# Designing a minibinder against the thioesterase PaaI

An arginine in a loop beside a group of strands marks this site on the target, the acyl-coenzyme A thioesterase PaaI from Bacillota. The starting minibinder meets it with backbone hydrogen bonds, a salt bridge and a packed side chain. All structures and binding effects described here are inferred by computation rather than observed.

Target sequence: MVKKQIDEYQIYEKHYEQIHEQVKNDPYAQSLGIQLTKFEAGFAEATLEVQSTMVNTYGTVHGAVIYAVADHAFSAACNAYGKTSLGLSTTIQFIESAKPGDKIVARATEVKRNYRTGFYRIDVLHEQNLIATMEAVSYRKDHYFSELDEQD

Starting binder: SREEEMEEMVARLLRMAERFAEQNPDYLTEEGDDAMMEFIRELMQIALENGFTNSEVFEIIRRVMDFFNSR

That arginine is the target's Arg116, and it pairs with Asp33 on the binder's second helix. This helix also covers the target's Tyr139 and Leu88, while the third lies across its Phe119 and Lys112.

Each trial edits the template, meaning the best design so far, and is compared with it. Residues numbered 27 to 69 below belong to the binder, and all others belong to the target.

## Trial 1

What happens on changing methionine 44 to phenylalanine and arginine 62 to valine?

Prediction: The pair is predicted to diminish binding. In the second helix, Phe44 keeps the target's Ser89 and Val137 but loses Leu88, perhaps because a rigid ring adapts less readily than methionine. Val62, in the third helix, still meets Lys112 and Phe119. Farther away, Asp33 loses its contacts with Lys141 and Asp142. Neither edit can be blamed alone, and the template stays.

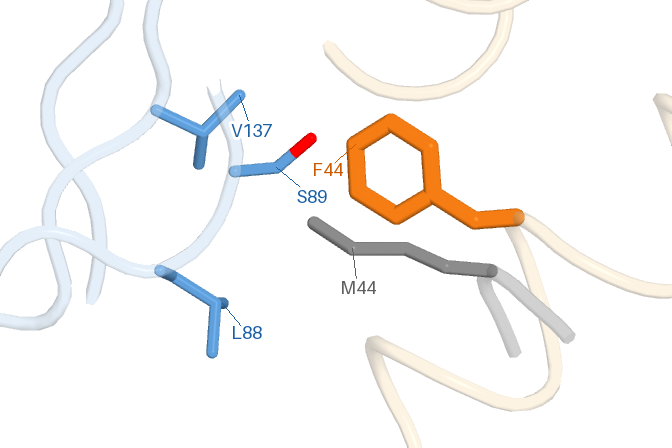
Methionine 44 to phenylalanine, with the old side chain in gray, the new one in orange and the target's Leu88, Ser89 and Val137 in blue. These views use one predicted model apiece and draw its polar contacts as dashes; only those that persist from model to model count as bonds in the text.

## Trial 2

How does the second helix respond to changing arginine 41 to leucine?

Prediction: The predicted effect is neutral, so the edit is not kept. Both side chains rest against the target's Leu88. Leucine is a natural partner for this nonpolar residue, but Met44 loses its own contact there, which may cancel any benefit.

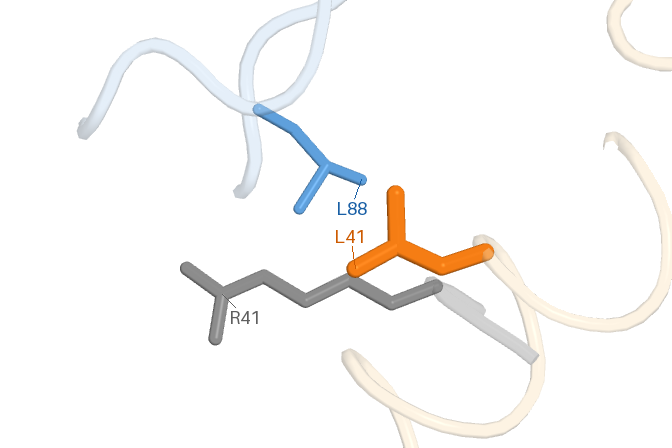
Arginine 41 to leucine, beside the target's Leu88.

## Trial 3

What if arginine 62 to valine is combined with asparagine 69 to histidine?

Prediction: The predicted effect is negative, and both edits are dropped. Near the end of the third helix, His69 keeps the target's Asn114 and adds Arg116. Val62 retains Phe119 but no longer reaches Lys112, and Leu28 loses its backbone hydrogen bond to Tyr115. These losses may outweigh the new contact.

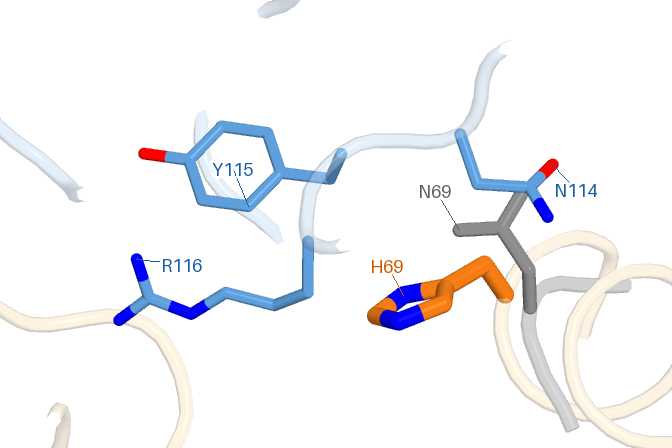
Asparagine 69 to histidine, with the target's Asn114, Tyr115 and Arg116.

## Trial 4

What follows from changing leucine 28 to isoleucine and methionine 65 to arginine?

Prediction: These edits are predicted to diminish binding severely and are discarded. In the template, Leu28 in the binder's loop lies against the target's Tyr115, and Met65 in the third helix covers Thr117 and Phe119. The edited binder cannot be placed reliably, so its contacts are unknown. Burying a charge against Phe119 is a plausible cause, though the loop edit may also contribute.

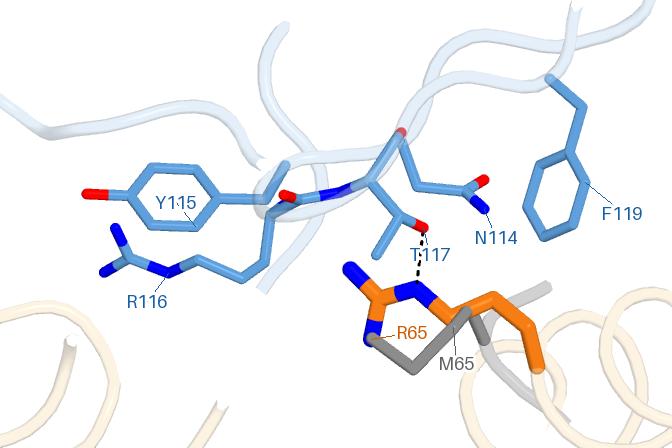
Methionine 65 to arginine, with target residues including Arg116, Thr117 and Phe119.

## Trial 5

How do glutamate 30 to lysine and arginine 62 to tryptophan fare together?

Prediction: Their predicted effect is negative, leaving the template unchanged. Lys30, at the start of the second helix, keeps the backbone hydrogen bond to the target's Asp142. Trp62 adds Val111 to the existing Lys112 and Phe119 contacts, but Met65 comes off Phe119. The bulky ring may crowd its neighbour, although the charge reversal at position 30 could matter too.

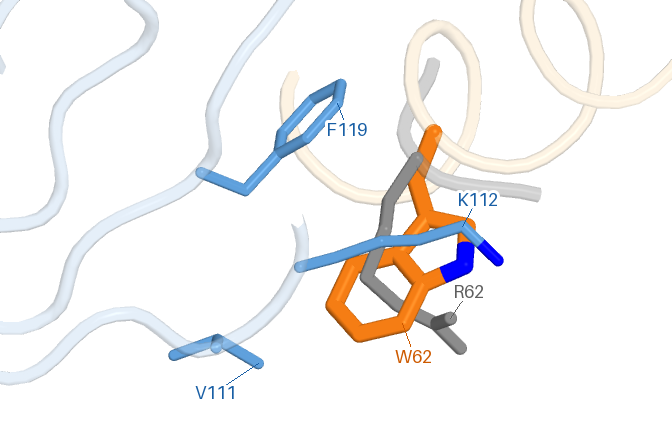
Arginine 62 to tryptophan, with the target's Val111, Lys112 and Phe119.

## Trial 6

What does changing isoleucine 61 to glutamate do in the third helix?

Prediction: This edit is predicted to diminish binding and is set aside. Glu61 still touches the target's Phe119, but a carboxylate probably pays to shed water beside a ring that offers no countercharge. Asp33 also loses its contacts with Lys141 and Asp142.

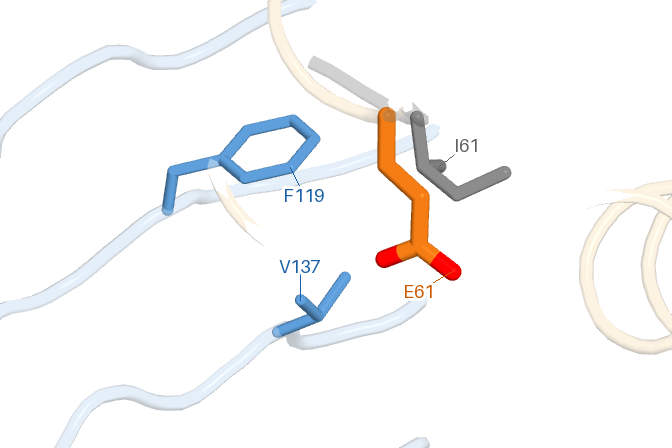
Isoleucine 61 to glutamate, near the target's Phe119 and Val137.

## Trial 7

What comes of pairing glutamate 30 to aspartate with arginine 62 to valine?

Prediction: The predicted effect is positive, and both edits enter the template. Glu30 offered only a backbone hydrogen bond to the target's Asp142. The shorter Asp30 nestles against Asp142 and His143, hydrogen bonding to the backbone of the first and also to the histidine. Val62 keeps Lys112 and Phe119. Elsewhere, Asp33 gains a salt bridge with Lys141, and the Met65 backbone bonds to Asn114. The new contacts suggest that aspartate helps, but this trial does not isolate it.

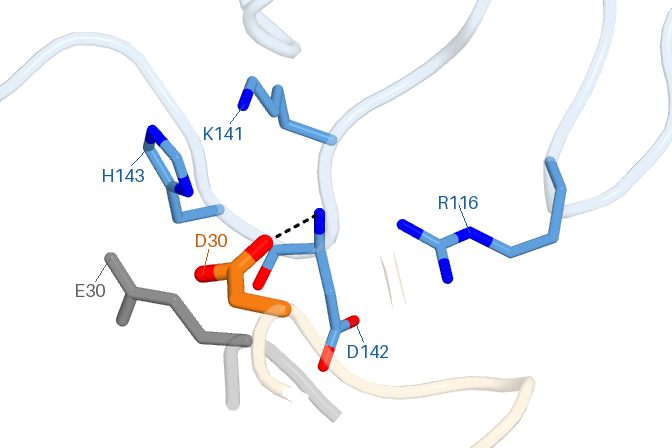
Glutamate 30 to aspartate, with the target's Arg116, Lys141, Asp142 and His143.

## Trial 8

What is the effect of taking valine 62 to isoleucine?

Prediction: The edit is predicted to boost binding and is carried forward. Ile62 meets the same target residues, Lys112 and Phe119, and its extra carbon may fill the space between them better. The binder's Glu59 also gains a salt bridge with Arg121, so part of the benefit may be indirect.

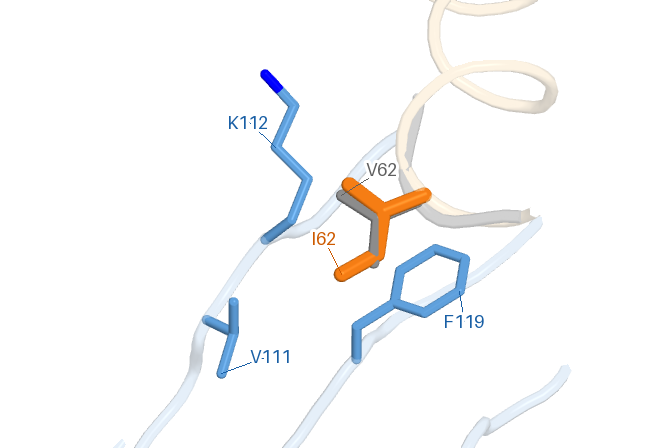
Valine 62 to isoleucine, with the target's Val111, Lys112 and Phe119.

## Trial 9

What about aspartate 30 to glutamate together with methionine 37 to isoleucine?

Prediction: Here the predicted effect is negative, so the template stands. Glu30 loses aspartate's hydrogen bonds and only grazes the target's Arg116, Asp142 and His143. Farther along the second helix, Ile37 keeps Tyr139 but gives up Leu88. The salt bridges from Asp33 to Lys141 and from Glu59 to Arg121 also disappear. Either edit could be responsible.

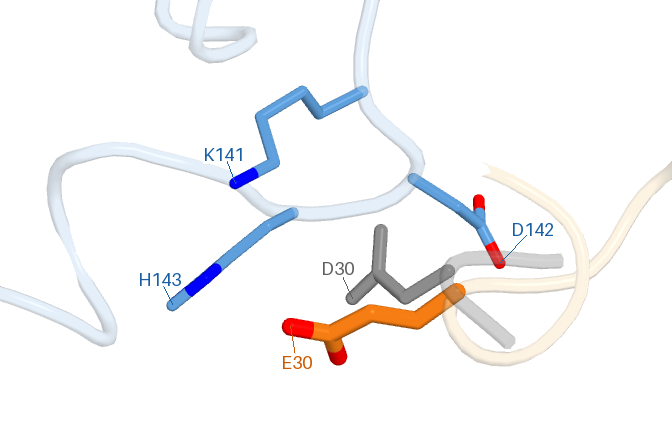
Aspartate 30 to glutamate, with the target's Lys141, Asp142 and His143.

## Trial 10

How does arginine 41 to leucine fare alongside serine 55 to histidine?

Prediction: Together they are predicted to boost binding, and both join the template. Leu41 sits against the target's Leu88, which Arg41 was by now hardly reaching. In the third helix, His55 preserves serine's hydrogen bond to Glu135 and adds packing against it. Leucine alone was neutral earlier, which hints at a role for histidine, but that was on a different template.

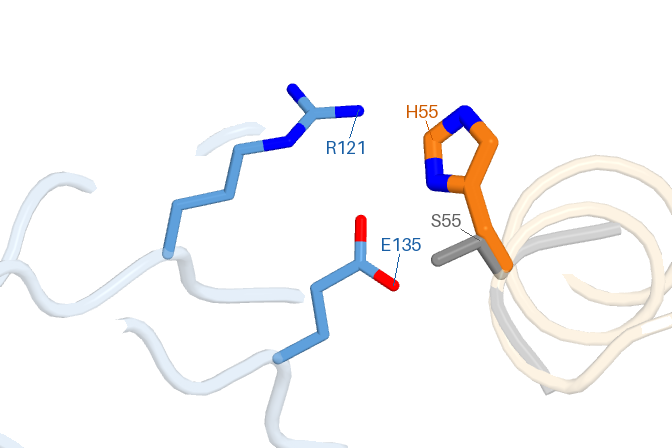
Serine 55 to histidine, with the target's Arg121 and Glu135.

## Trial 11

What results from changing aspartate 66 to serine in the third helix?

Prediction: Predicted binding is about the same, and the template keeps aspartate. Ser66 gives up the salt bridge with the target's Lys112 and merely brushes Asn114, while Met65 loses its backbone hydrogen bond to Asn114. The salt bridge may be worth little because water competes for both charges.

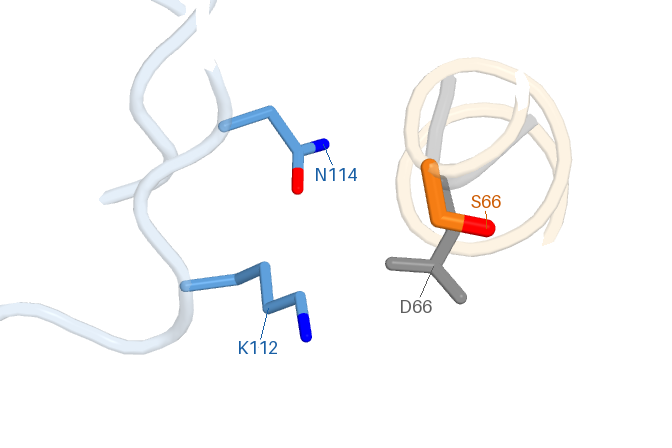
Aspartate 66 to serine, with the target's Lys112 and Asn114.

## Trial 12

What if aspartate 66 to serine comes with asparagine 69 to aspartate?

Prediction: The predicted effect is neutral, and neither edit is adopted. The salt bridge to the target's Lys112 goes again, while Asp69 stays against Asn114 and adds a hydrogen bond to the Tyr115 backbone. Since Ser66 alone made little difference, the new bond seems to add little as well.

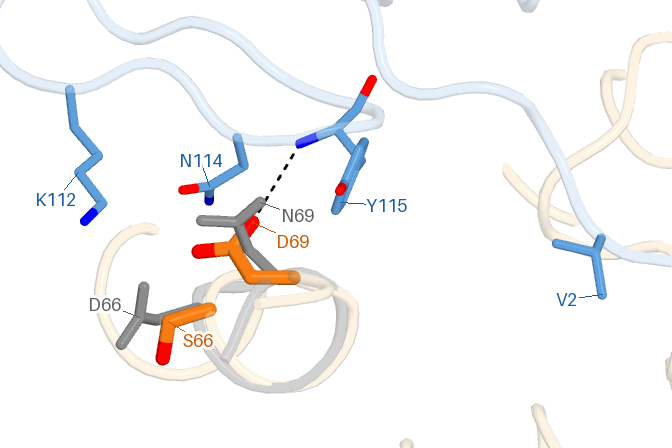
Asparagine 69 to aspartate and aspartate 66 to serine, with the target's Val2, Lys112, Asn114 and Tyr115.

## Trial 13

How does the interface respond to changing aspartate 33 to glutamate?

Prediction: The edit is predicted to diminish binding, so aspartate stays. Asp33 forms salt bridges with the target's Arg116 and Lys141 and hydrogen bonds to Tyr139. Glu33 keeps Lys141 and still leans on Tyr139, but loses both the Arg116 bridge and the hydrogen bond. The charge is identical, so the extra carbon probably carries it beyond the spot where these partners converge.

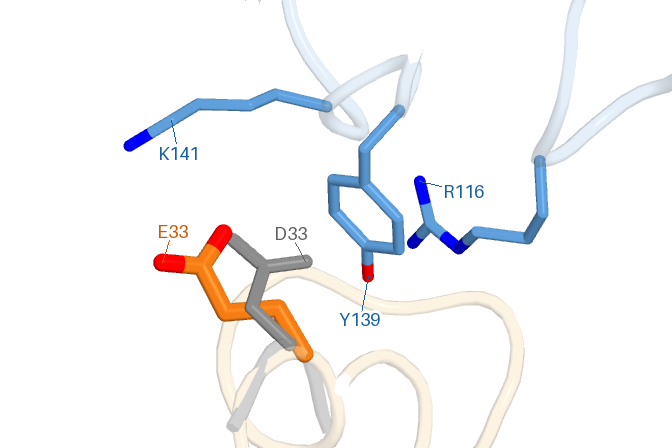
Aspartate 33 to glutamate, with the target's Arg116, Tyr139 and Lys141.

## Trial 14

What do methionine 36 to isoleucine and phenylalanine 58 to tyrosine do together?

Prediction: The pair has a negative predicted effect and is not kept. In the second helix, Ile36 holds the target's Tyr139 and adds Arg116, but Ile40 loses Tyr139. In the third, Tyr58 keeps Phe119, Glu135 and Val137, loses Ala136 and hydrogen bonds to the Tyr120 backbone. Burying a hydroxyl may cost more than that bond repays, or the altered packing around Tyr139 may be the cause.

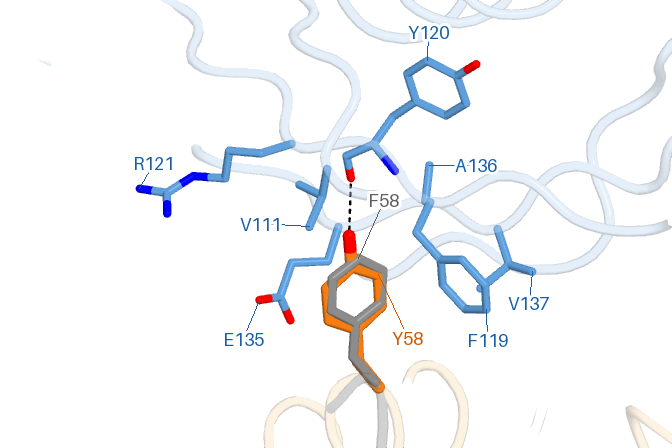
Phenylalanine 58 to tyrosine, with target residues including Phe119, Tyr120, Glu135, Ala136 and Val137.

## Trial 15

What does asparagine 69 to aspartate do on its own?

Prediction: Binding is predicted to stay much the same, and the template retains asparagine. Asn69 touches only the target's Asn114, whereas Asp69 also hydrogen bonds to the backbone from Tyr115 to Thr117 and to the Thr117 side chain. Meanwhile, Asp30 loses its packing and hydrogen bond with Asp142, and their negative charges sit close together. A gain at one loop may be offset at the other.

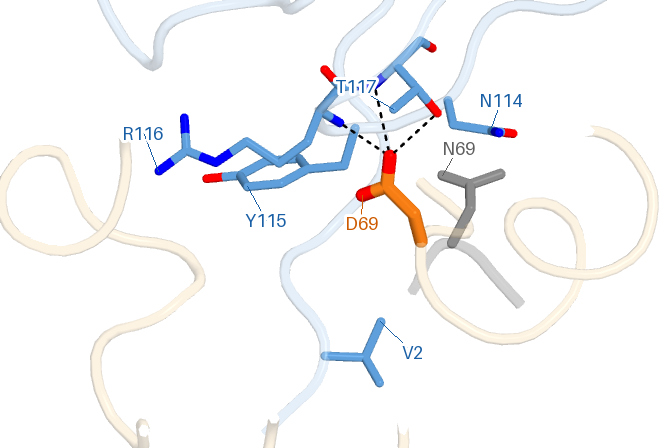
Asparagine 69 to aspartate, with the target's Val2, Asn114, Tyr115, Arg116 and Thr117.

## Trial 16

What happens in the binder's loop on changing threonine 29 to glycine?

Prediction: The predicted effect is neutral, and threonine remains. Both residues hydrogen bond to the target's Arg116 through their backbone, which probably explains why removing the side chain matters so little.

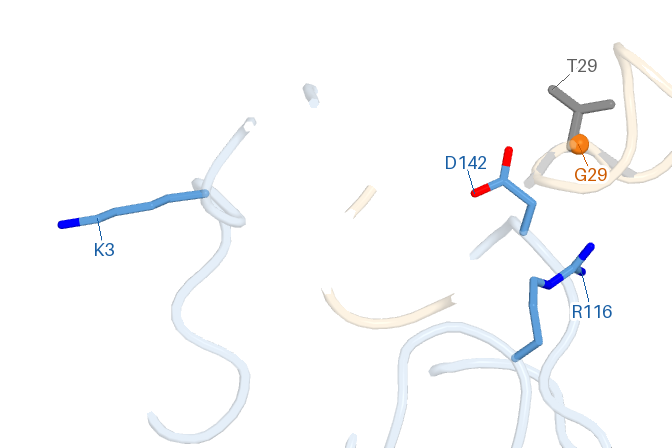
Threonine 29 to glycine, with the target's Lys3, Arg116 and Asp142.

## Trial 17

How does aspartate 30 to glutamate fare with asparagine 69 to leucine?

Prediction: Little change in binding is predicted, so the template holds. Glu30 again loses aspartate's hydrogen bonds, while Leu69 keeps the target's Asn114 and adds Arg116. That arginine trades hydrogen bonds with the backbones of Tyr27 and Thr29 for one with Leu28. Leucine's added packing may compensate for the losses, but the two edits cannot be separated here.

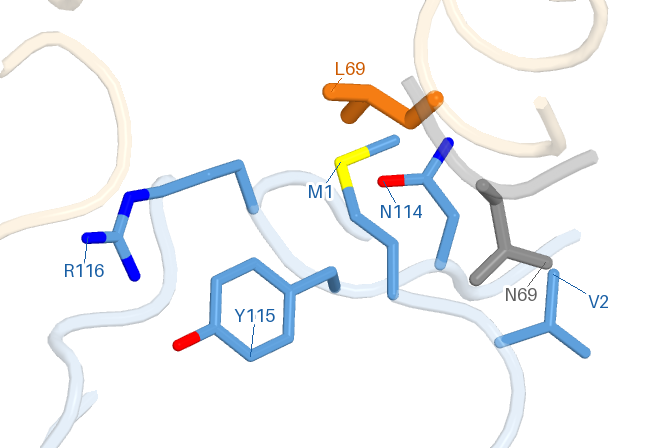
Asparagine 69 to leucine, with the target's Met1, Val2, Asn114, Tyr115 and Arg116.

## Trial 18

What follows from changing aspartate 33 to tyrosine?

Prediction: The predicted effect is strongly negative, and the edit is discarded. Tyr33 lies against the target's Tyr139 and Lys141, and its backbone hydrogen bonds to Tyr139, but the salt bridges to Arg116 and Lys141 are gone. A large neutral ring appears to be a poor substitute for a compact acid between positive charges.

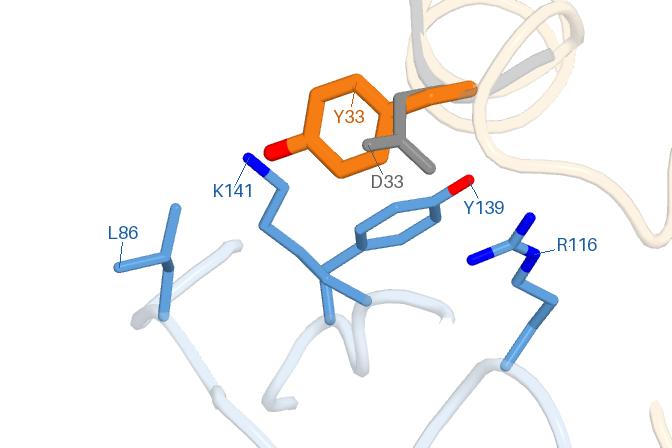
Aspartate 33 to tyrosine, with the target's Leu86, Arg116, Tyr139 and Lys141.

## The resulting design

The best design overall is the template from trial 10, with a confidently modelled interface and far better predicted binding than the start. It changes glutamate 30 to aspartate, arginine 41 to leucine, serine 55 to histidine and arginine 62 to isoleucine.

Final binder: SREEEMEEMVARLLRMAERFAEQNPDYLTDEGDDAMMEFILELMQIALENGFTNHEVFEIIIRVMDFFNSR

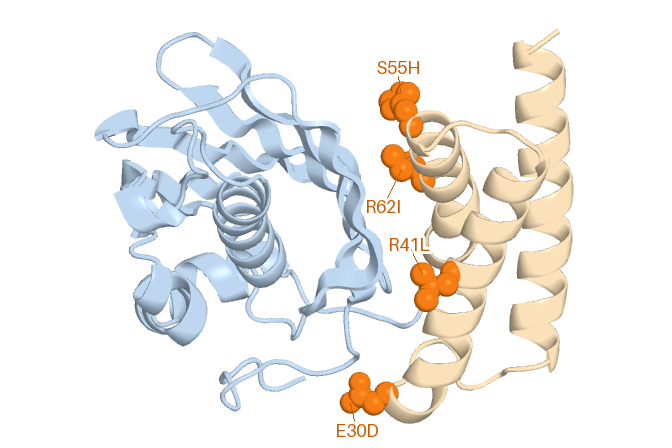
The final complex, with the target in pale blue, the binder in pale orange and the side chains that differ from the start as orange spheres.

## What this target wants from a binder

The predictions favor short acidic side chains near the target's loops. The clearest case is the binder's Asp33, which links Arg116, Tyr139 and Lys141. Asp30 suits Asp142 and His143, although its support comes from paired edits.

Across the strands, they favor mostly nonpolar side chains. The binder's Met36, Met37, Ile40, Leu41 and Met44 cover the patch around Leu88 and Tyr139, while Phe58, Ile61, Ile62 and Met65 surround Phe119. Isoleucine is preferred to valine at position 62, and His55 supplies a polar partner for Glu135. Positions 29, 66 and 69 appear more tolerant.

The predictions argue against lengthening Asp33, replacing it with an aromatic ring or placing an acid at position 61. Less certainly, they disfavor arginine at 65 and bulkier rings at 44, 58 and 62. Added contacts alone do not ensure better predicted binding, so each should be weighed against what the rest of the interface loses.